# Designing a minibinder for Pseudoalteromonas cytochrome c

Target sequence: MRISFFLTSSFFLFATSFNSIAKNQNDWILNQTTEQDRFAIIQKYLRGFDQPMLEVGQRFEKMHEAVERNNPEFAEYQWRKIKTTIHNGTLKRPARAHNANAILFSGLWKKVQTSLLDGKPSDHKTAFNIAKGACMACHAAEKKAYINNQALFDLTF

Starting binder sequence: MSDDDDDDFERRVAAALAALKAAGPEGIKFYVPSDPDDDNAPYEAIRVTTEEEFIAFFRRYDRQ

Co-folded model of the target and the binder:
């Protein structure tokens, strides 16, 4: 009984060690050779500024709808998420931070937020149009004004 | 040049002017990349304070 117990324990330890060595081809990060290569492939996977701007566009539509429905709390919720999403985009594309900070975050974002929280329905509509103008101005400054020529930017009050 | 292109420009400029008006007398500072496809390319900083400056700025970059 004691001899079988020790032999079983030793075999169990070897079995667990062998299982920990096995490679899974779906471990596409862990299978990179170096720590630097793991971070490099993660950064590549996260892609560029266009990815967060897809989410920003969807939230911008929801912000417009919220103002249209006289639901300024939800419009302000979307506006907060737009800020977070743009900020996260600038972490992986720092070159976009110059215009994001200068055009949007230096005061205009707060002015829009305040109008959504404290304003009457006409103020909410004006706040949306201001937010839209900031989006389009940033795209023009980045020499990507073609982004403004889409149905998303026909939304207005 | 077509009338439709002029109308589209006027709509885009009108929408963007709301941000300038909200910014107040200090206006808006823009950072224009020398190469929009190279994040390491240098930027020119341009402060726009008047509607006339903003329209000129937007006309220059709306189609580039």
């Amino acid at each position: 009984m004691r001899i079988s117990f020790f032999l079983t324990s030793s075999f169990f330890l070897f079995a667990t060690s062998f299982n920990s060595i096995a490679k899974n081809q779906n471990d596409w990060i862990l299978n990179q050779t170096t720590e630097q290569d793991r971070f490099a492939i993660i950064q590549k996977y996260l892609r560029g500024f266009d990815q967060p701007m897809l989410e920003v566009g969807q939230r911008f539509e929801k912000m417009h709808e919220a103002v249209e429905r006289n639901n300024p709390e939800f419009a302000e919720y979307q506006w907060r998420k737009i800020k977070t999403t743009i900020h996260n985009g600038t972490l992986k594309r720092p070159a976009r931070a110059h215009n994001a900070n200068a055009i949007l975050f230096s005061g205009l974002w707060k002015k829009v937020q305040t109008s959504l929280l404290d304003g009457k329905p006409s103020d909410h509509k004006t706040a949306f149009n201001i937010a839209k103008g900031a989006c389009m101005a940033c795209h023009a400054a980045e020499k990507k004004a073609y982004i403004n020529n889409q149905a998303l930017f026909d939304l207005t009050f | 040049m077509s009338d439709d292109d002029d109308d589209d420009f006027e709509r885009r400029v009108a929408a963007a002017l709301a941000a300038l008006k909200a910014a107040g007398p200090e206006g808006i500072k823009f950072y224009v990349p020398s190469d929009p496809d190279d994040d390491n390319a240098p930027y020119e900083a341009i402060r726009v304070t008047t509607e006339e400056e903003f329209i000129a700025f937007f006309r220059r970059y709306d189609r580039q």

All structures and outcomes here are computed predictions about the interface, not measurements.

## Design 1: Y31Q

Problem: Would you expect Y31Q to loosen this binder's hold on the target?

Solution: Yes, the predicted hold loosens sharply. Tyr31, in the binder's first strand, lies against target His98, Asn99 and Ala102. Glutamine keeps the backbone hydrogen bond to Asn99 but rests only against His98, suggesting that the broad aromatic ring matters. The starting binder remains the running best.

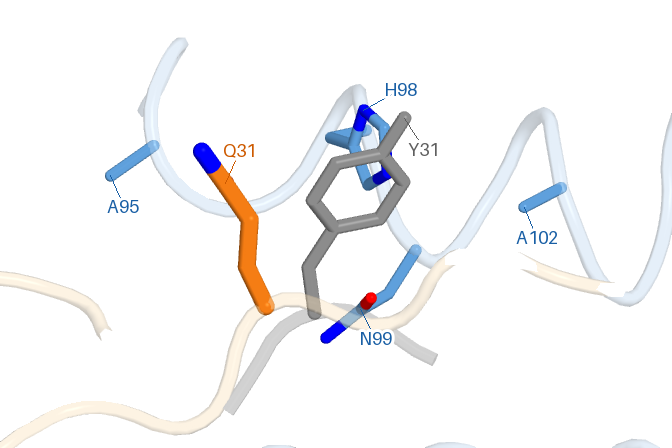
Y31Q beside target His98, Asn99 and Ala102, with the old side chain gray, the new one orange and target residues blue. Each close-up shows one of several predicted models, with close polar atoms joined by dashes; only those that persist from model to model count as bonds in the text.

## Design 2: F58I/Q64E

Problem: Does F58I/Q64E improve complementarity with the target?

Solution: No, predicted binding worsens greatly. Phe58, in the binder's second helix, covers target Ala137 and Ala140, whereas the shorter isoleucine only grazes Ala140. Either terminal residue merely brushes target Lys143. Lost nonpolar contact is a plausible cause, though neither substitution is tested alone.

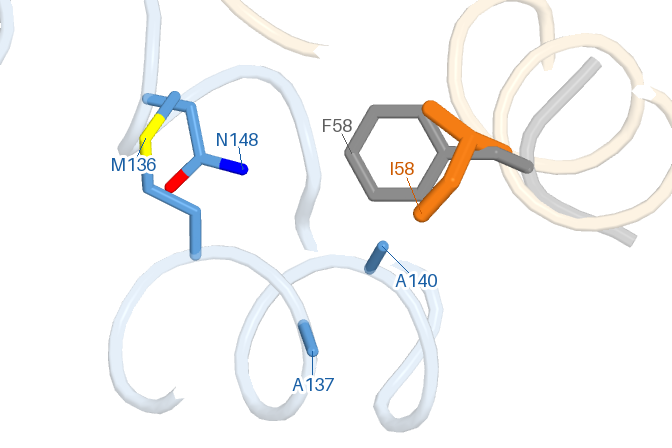
F58I near target Ala137 and Ala140.

## Design 3: A16F/Y31S/P33E/Y61H

Problem: Does A16F/Y31S/P33E/Y61H give better affinity than the running best has?

Solution: No, predicted affinity is far poorer, and no reliable binding arrangement emerges. The binder gives up Tyr31's ring, Pro33 against target Glu142, and Tyr61 against target Lys143, while adding bulk near target Gly133. Any of these could contribute.

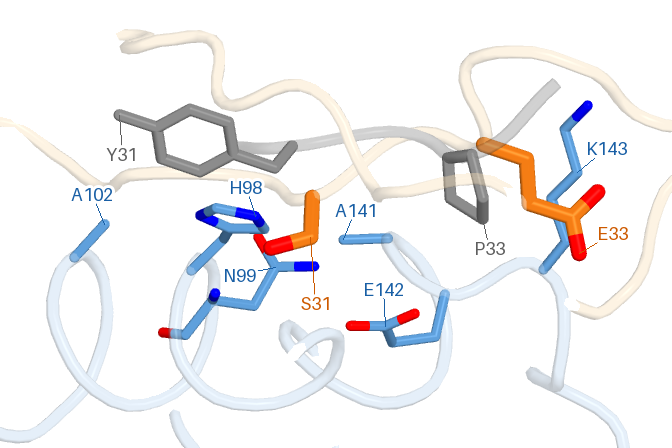
P33E and Y31S, overlaid on the earlier pose, near target His98, Asn99 and Glu142.

## Design 4: A22I/V32D/D37Q/F54M

Problem: Is A22I/V32D/D37Q/F54M likely to harm binding?

Solution: Yes, the predicted harm is large. Binder Ile22 reaches target Leu108, and Asp32 forms a salt bridge with target Lys143. However, Gln37 loses the bridge to target Lys144, Met54 makes no lasting contact, and binder Ala18 and Ala19 lose their packing. Extra bulk at 22 may lift the first helix away.

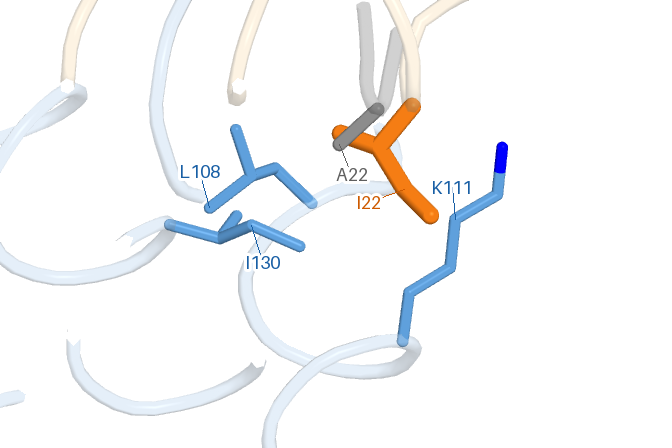
A22I among target Leu108, Lys111 and Ile130.

## Design 5: E10Q

Problem: What is the net effect on binding when the running best acquires E10Q?

Solution: A predicted net gain. Position 10, in the binder's first helix, has no persistent target contact as either residue, and binder Tyr31 even loses its packing against target Asn99. The contacts do not explain this gain. E10Q is carried forward into the running best.

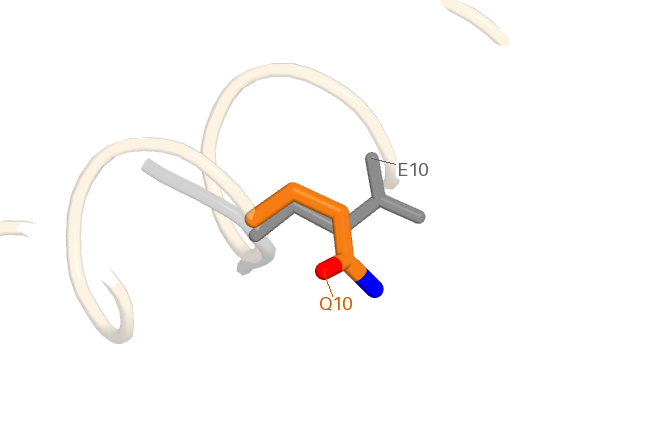
E10Q, with no target residue close enough to draw.

## Design 6: V13L/A18I/I28M/R60K

Problem: What is the expected binding consequence of V13L/A18I/I28M/R60K?

Solution: Improvement. In the binder's first helix, Ile18 keeps alanine's contact with target Ile130 and extends to Asn129. Met28 preserves contact with target Ile103, while positions 13 and 60 stay off the interface. Wider coverage by Ile18 may help, but its effect is not isolated. All four substitutions join the running best.

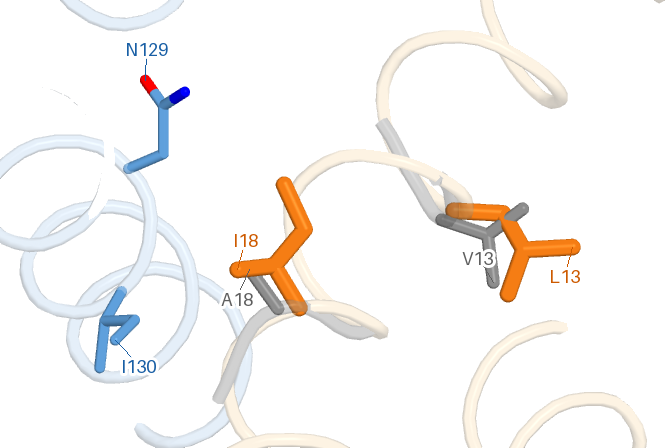
A18I and V13L, with target Asn129 and Ile130.

## Design 7: A22L/K29R/P36I/D37N

Problem: Would you expect A22L/K29R/P36I/D37N to loosen the binder's hold?

Solution: Yes, the modelled hold is much looser. Binder positions 29 and 36 keep their contacts, but neutral Asn37 loses the salt bridge to target Lys144. Leu22 adds packing against target Lys111, while binder Ala15 and Ile18 part from target Met136 and Asn129, respectively. As in design 4, bulk at 22 and lost charge at 37 are both suspects.

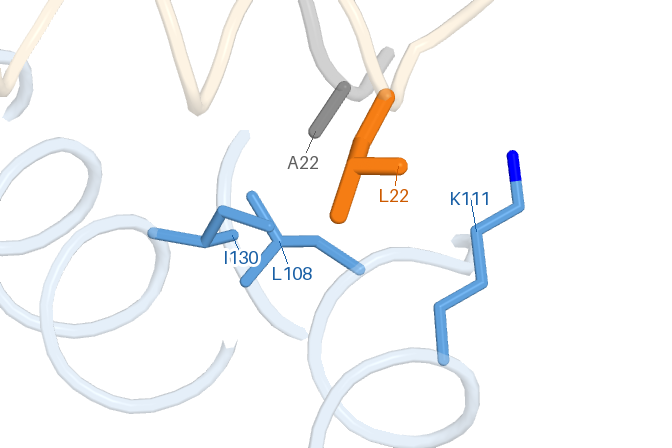
A22L beside target Leu108, Lys111 and Ile130.

## Design 8: A15N

Problem: Does A15N improve complementarity at the interface?

Solution: No, computed binding worsens markedly. Ala15, in the binder's first helix, sits against target Met136. Asparagine also reaches target Lys132, but the binder's second helix loses contacts with target Ala137 and Ala140. A larger, polar side chain probably fits this close approach poorly.

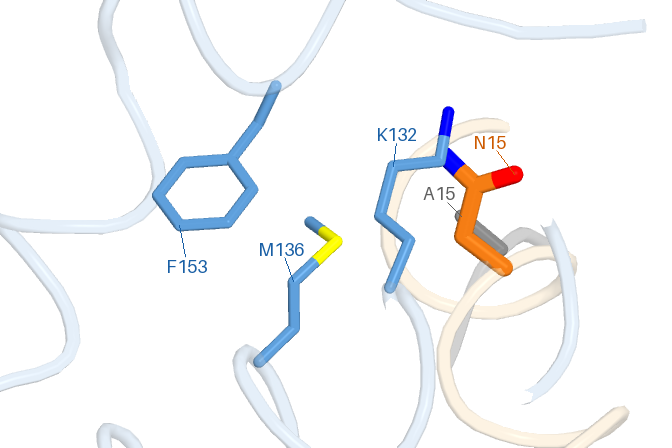
A15N next to target Lys132 and Met136.

## Design 9: P33D/F57H

Problem: Does P33D/F57H offer better affinity than the running best?

Solution: No, expected affinity is far poorer. Binder Asp33 gains a salt bridge to target Lys143 but loses proline's backbone hydrogen bond there and its packing against Glu142. His57 abandons phenylalanine's contacts with target Ala140 and Ala141. The new charge pair apparently cannot offset the losses.

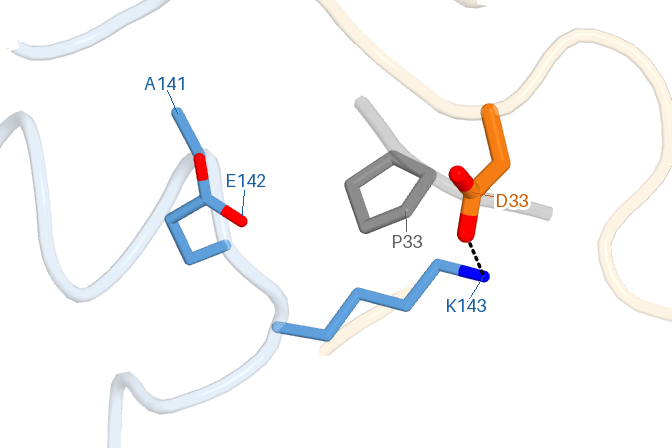
P33D near target Ala141, Glu142 and Lys143.

## Design 10: M28Y

Problem: Is M28Y likely to be harmful to binding?

Solution: Yes, it is predicted to be very harmful. Met28, in the binder's first strand, touches target Ile103, and tyrosine loses this contact. Since isoleucine also reaches Ile103, the site seems to suit aliphatic side chains better than a rigid ring with a polar tip.

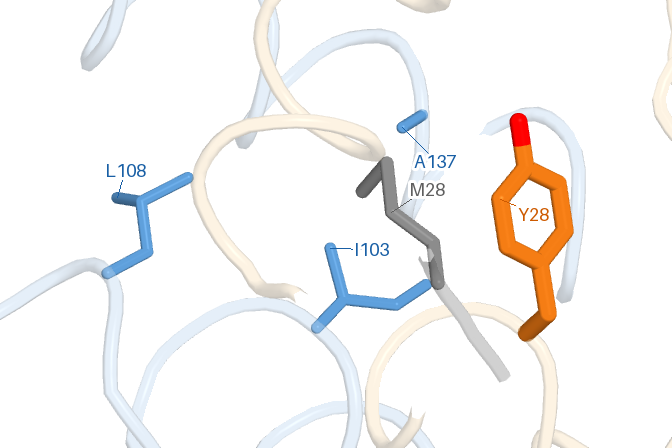
M28Y near target Ile103, Leu108 and Ala137.

## Design 11: L20F/Y43R

Problem: What is the net binding effect of adding L20F/Y43R to the running best?

Solution: A net gain is predicted. In the binder's second strand, Tyr43 touches and hydrogen-bonds to target His98. Arginine instead forms a salt bridge with target Glu142, despite approaching the like-charged Arg96. Position 20 stays off the interface. The bridge may explain the gain, though Phe20 could act through the binder's fold. Both substitutions join the running best.

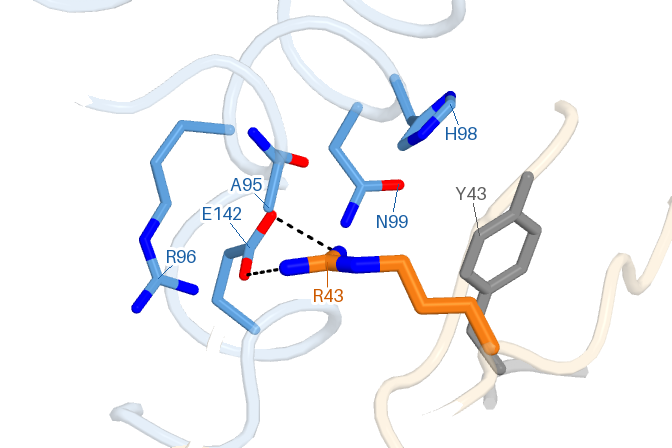
Y43R among target Arg96, His98 and Glu142.

## Design 12: A19I

Problem: Which verdict describes the predicted binding consequence of A19I?

Solution: Decline, and a steep one. Ala19, in the binder's first helix, nestles against target Gly133 and Ala134. Isoleucine keeps these contacts and adds Leu108 and Ile130. Glycine and alanine let helices approach closely, so a branched side chain probably crowds the site even while touching more of it.

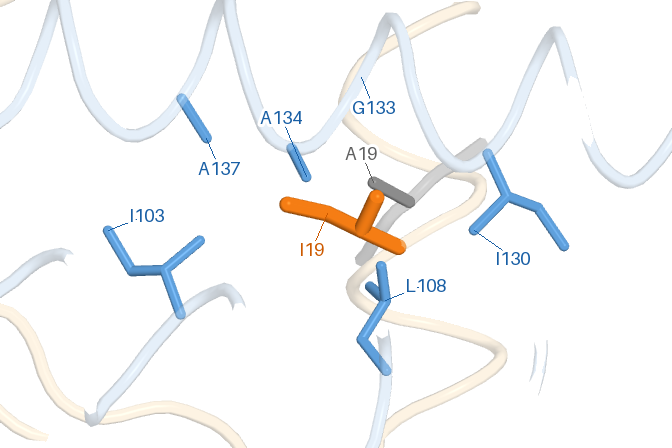
A19I facing target Leu108, Ile130, Gly133 and Ala134.

## Design 13: A15L/A19Y/Y31G/D39Q

Problem: Would you expect A15L/A19Y/Y31G/D39Q to loosen the binder's hold?

Solution: Yes, the predicted hold weakens drastically, leaving no dependable model of the complex. Two closely fitted binder alanines grow, Tyr31 loses its side chain, and Asp39 loses the charge that pairs with target Arg93 and Arg96. Their separate effects cannot be distinguished.

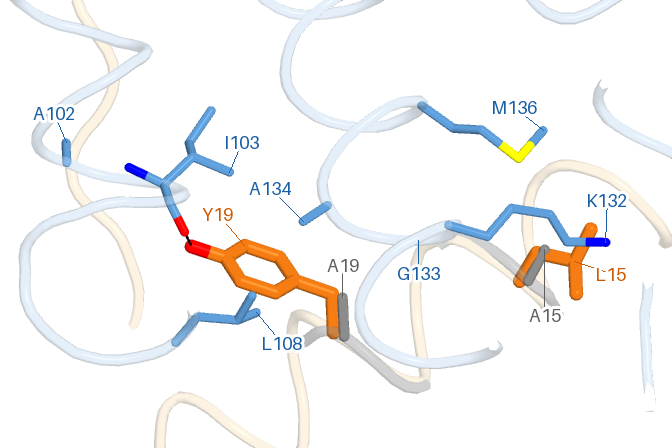
A19Y and A15L near target Gly133, Ala134 and Met136.

## Design 14: P33Y/F57L

Problem: Does P33Y/F57L improve complementarity with the target?

Solution: No, modelled binding worsens. Binder Tyr33 hydrogen-bonds to the backbone of target Ala95, giving up proline's contacts with Glu142 and Lys143. Leu57 no longer reaches target Ala141, and binder Arg43 trades its bridge to target Glu142 for contact with His98. Loosening around target residues 141–143 may explain the decline.

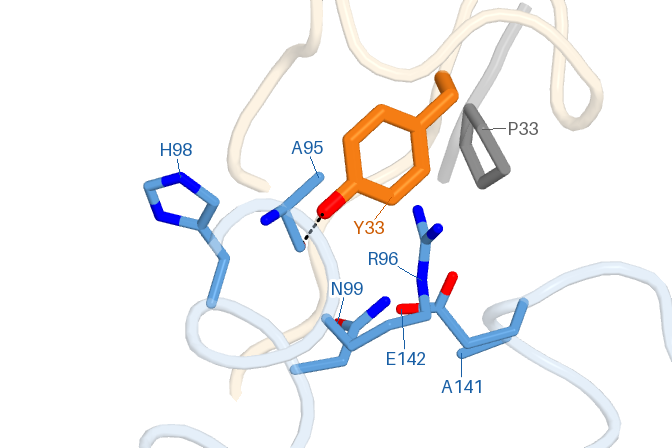
P33Y near target Ala95 and Glu142.

## Design 15: A19L/F30R

Problem: Does A19L/F30R give better affinity than the running best has?

Solution: No, computed affinity is much poorer, and the binder's placement becomes uncertain. Leucine adds bulk opposite target Gly133 and Ala134, while arginine replaces a ring lying against target Ile103 and Ala141. Crowding, a charge on a nonpolar patch, or both could be responsible.

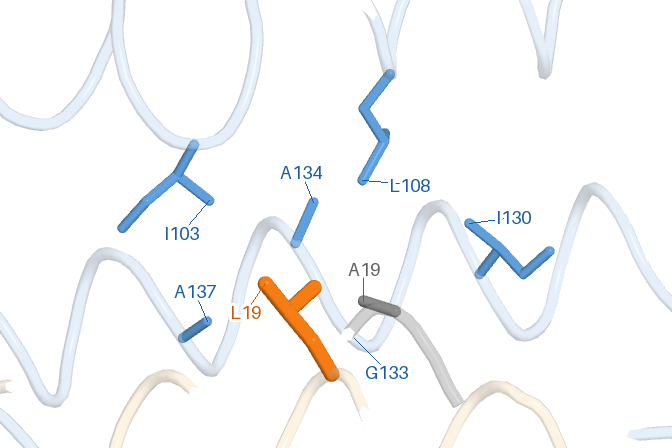
A19L facing target Gly133 and Ala134.

## Design 16: A19R/F30L

Problem: Is A19R/F30L likely to harm binding?

Solution: Yes, severe harm is predicted. Binder Arg19 leaves target Gly133 and Ala134 to hydrogen-bond with the backbone of Ala102 and Ile103. Leu30 keeps target Ile103 but exchanges Ala141 for Asn99. Binder Ala22 also loses target Lys111 and Ile130, suggesting a displaced first helix.

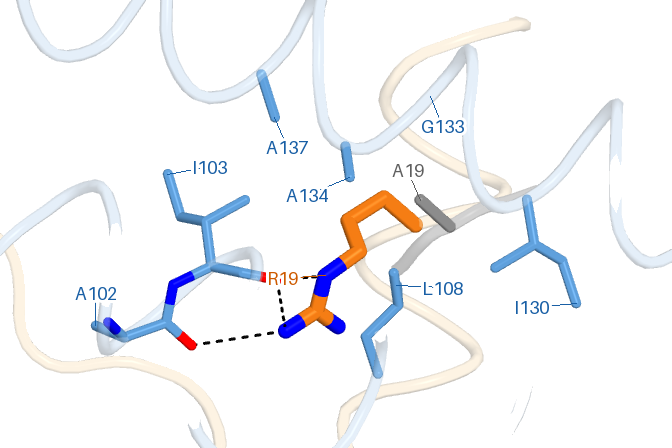
A19R near target Ala102, Ile103 and Leu108.

## Design 17: D39S

Problem: What is the net effect on binding when the running best takes on D39S?

Solution: A predicted net loss. Asp39, in a binder loop, forms salt bridges with target Arg93 and Arg96 and touches Ala95. Serine retains none of this. With no other contact changing, the negative charge very likely contributes.

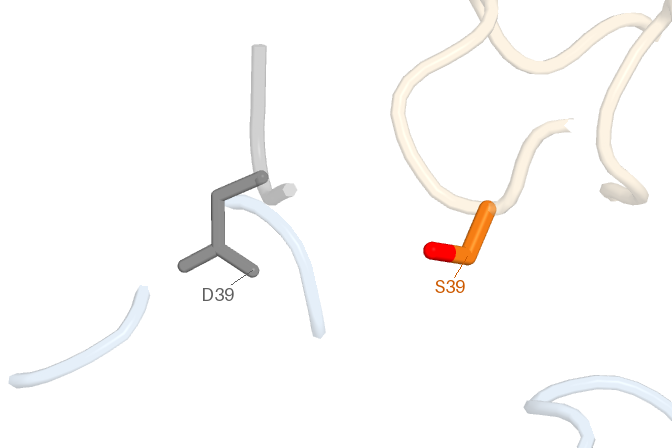
D39S, with the old binder overlaid on the new pose and no target residue close enough to draw.

## Design 18: R11M/A19S/A22F/R43Q

Problem: What is the expected binding consequence of R11M/A19S/A22F/R43Q?

Solution: Decline, by a wide margin. Binder Ser19 adds hydrogen bonds to the backbone of target Ile130 and Ala134, Phe22 leans against target Lys111, and position 11 stays clear. However, Gln43 loses the bridge to target Glu142, and binder Ala15 and Ile18 lose contacts, as in design 7. A shifted helix and the missing charge may both matter.

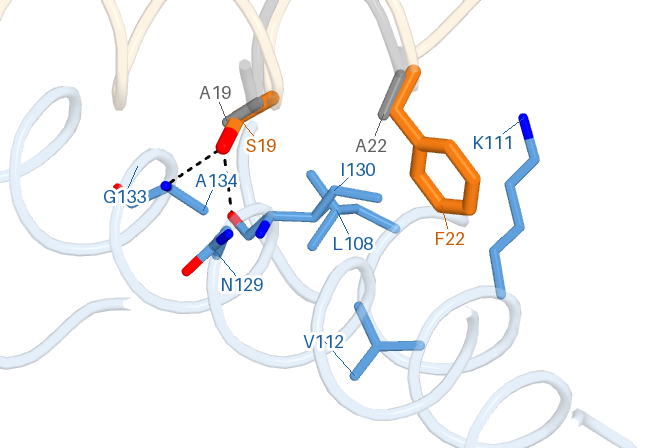
A19S and A22F near target Lys111, Ile130, Gly133 and Ala134.

## Design 19: Y31D/V32K/P33M/Y61W

Problem: Would you expect Y31D/V32K/P33M/Y61W to loosen the binder's hold?

Solution: Yes, the predicted hold is far looser, with no trustworthy binding geometry. The binder's first strand loses Tyr31's ring and Pro33's rigidity, and gains a positive charge near target Lys143. Trp61 adds bulk by the same lysine. No single cause can be assigned.

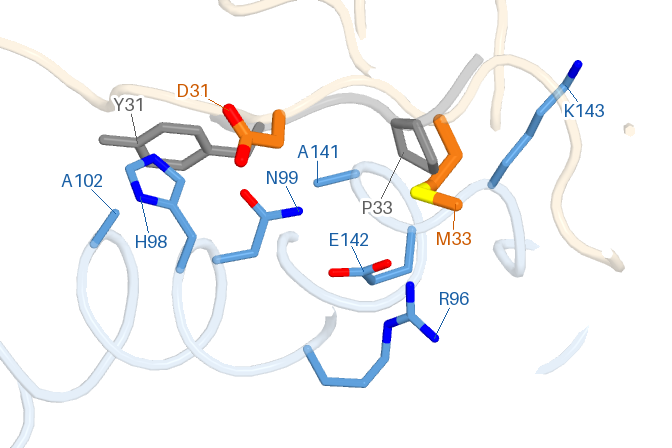
Y31D and P33M near target His98, Asn99, Glu142 and Lys143.

## The overall best design

Design 11 is the overall best, carrying E10Q/V13L/A18I/L20F/I28M/Y43R/R60K. Its interface is modelled with confidence, and its predicted binding is far better than the starting binder's.

Final binder sequence: MSDDDDDDFQRRLAAALIAFKAAGPEGMKFYVPSDPDDDNAPREAIRVTTEEEFIAFFRKYDRQ

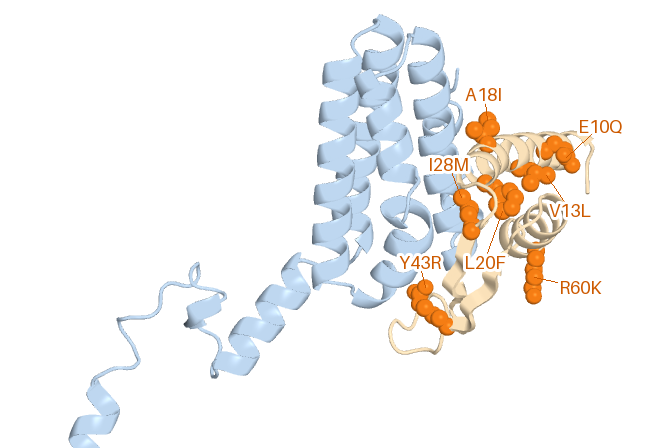
The whole final complex, with the target pale blue, the binder pale orange and side chains that differ from the start as orange spheres.

## What this target wants from a binder

Along the binder's first helix, the predictions favor alanine at 15 and 19, against target Met136, Gly133 and Ala134. Alanine also looks preferable at 22, although larger residues there appear only in combinations. Position 18 has room for isoleucine beside target Asn129 and Ile130.

In the first strand and second helix, they favor aromatic coverage: Tyr31 against target His98 and Ala102, Phe30 against target Ile103 and Ala141, and Phe57, Phe58 and Tyr61 around target Ala140, Ala141 and Lys143. Binder position 28 suits methionine or isoleucine, and Pro33 fits beside target Glu142 and Lys143. Of these preferences, only those at 28 and 31 rest on single substitutions.

They also favor matched charges: binder Asp39 with target Arg93 and Arg96 and, less certainly, binder Asp37 with target Lys144 and binder Arg43 with target Glu142.

Avoid crowding the small helix positions, stripping interface rings or neutralizing paired charges. Added contacts alone do not ensure better predicted binding, especially when they displace an existing close fit.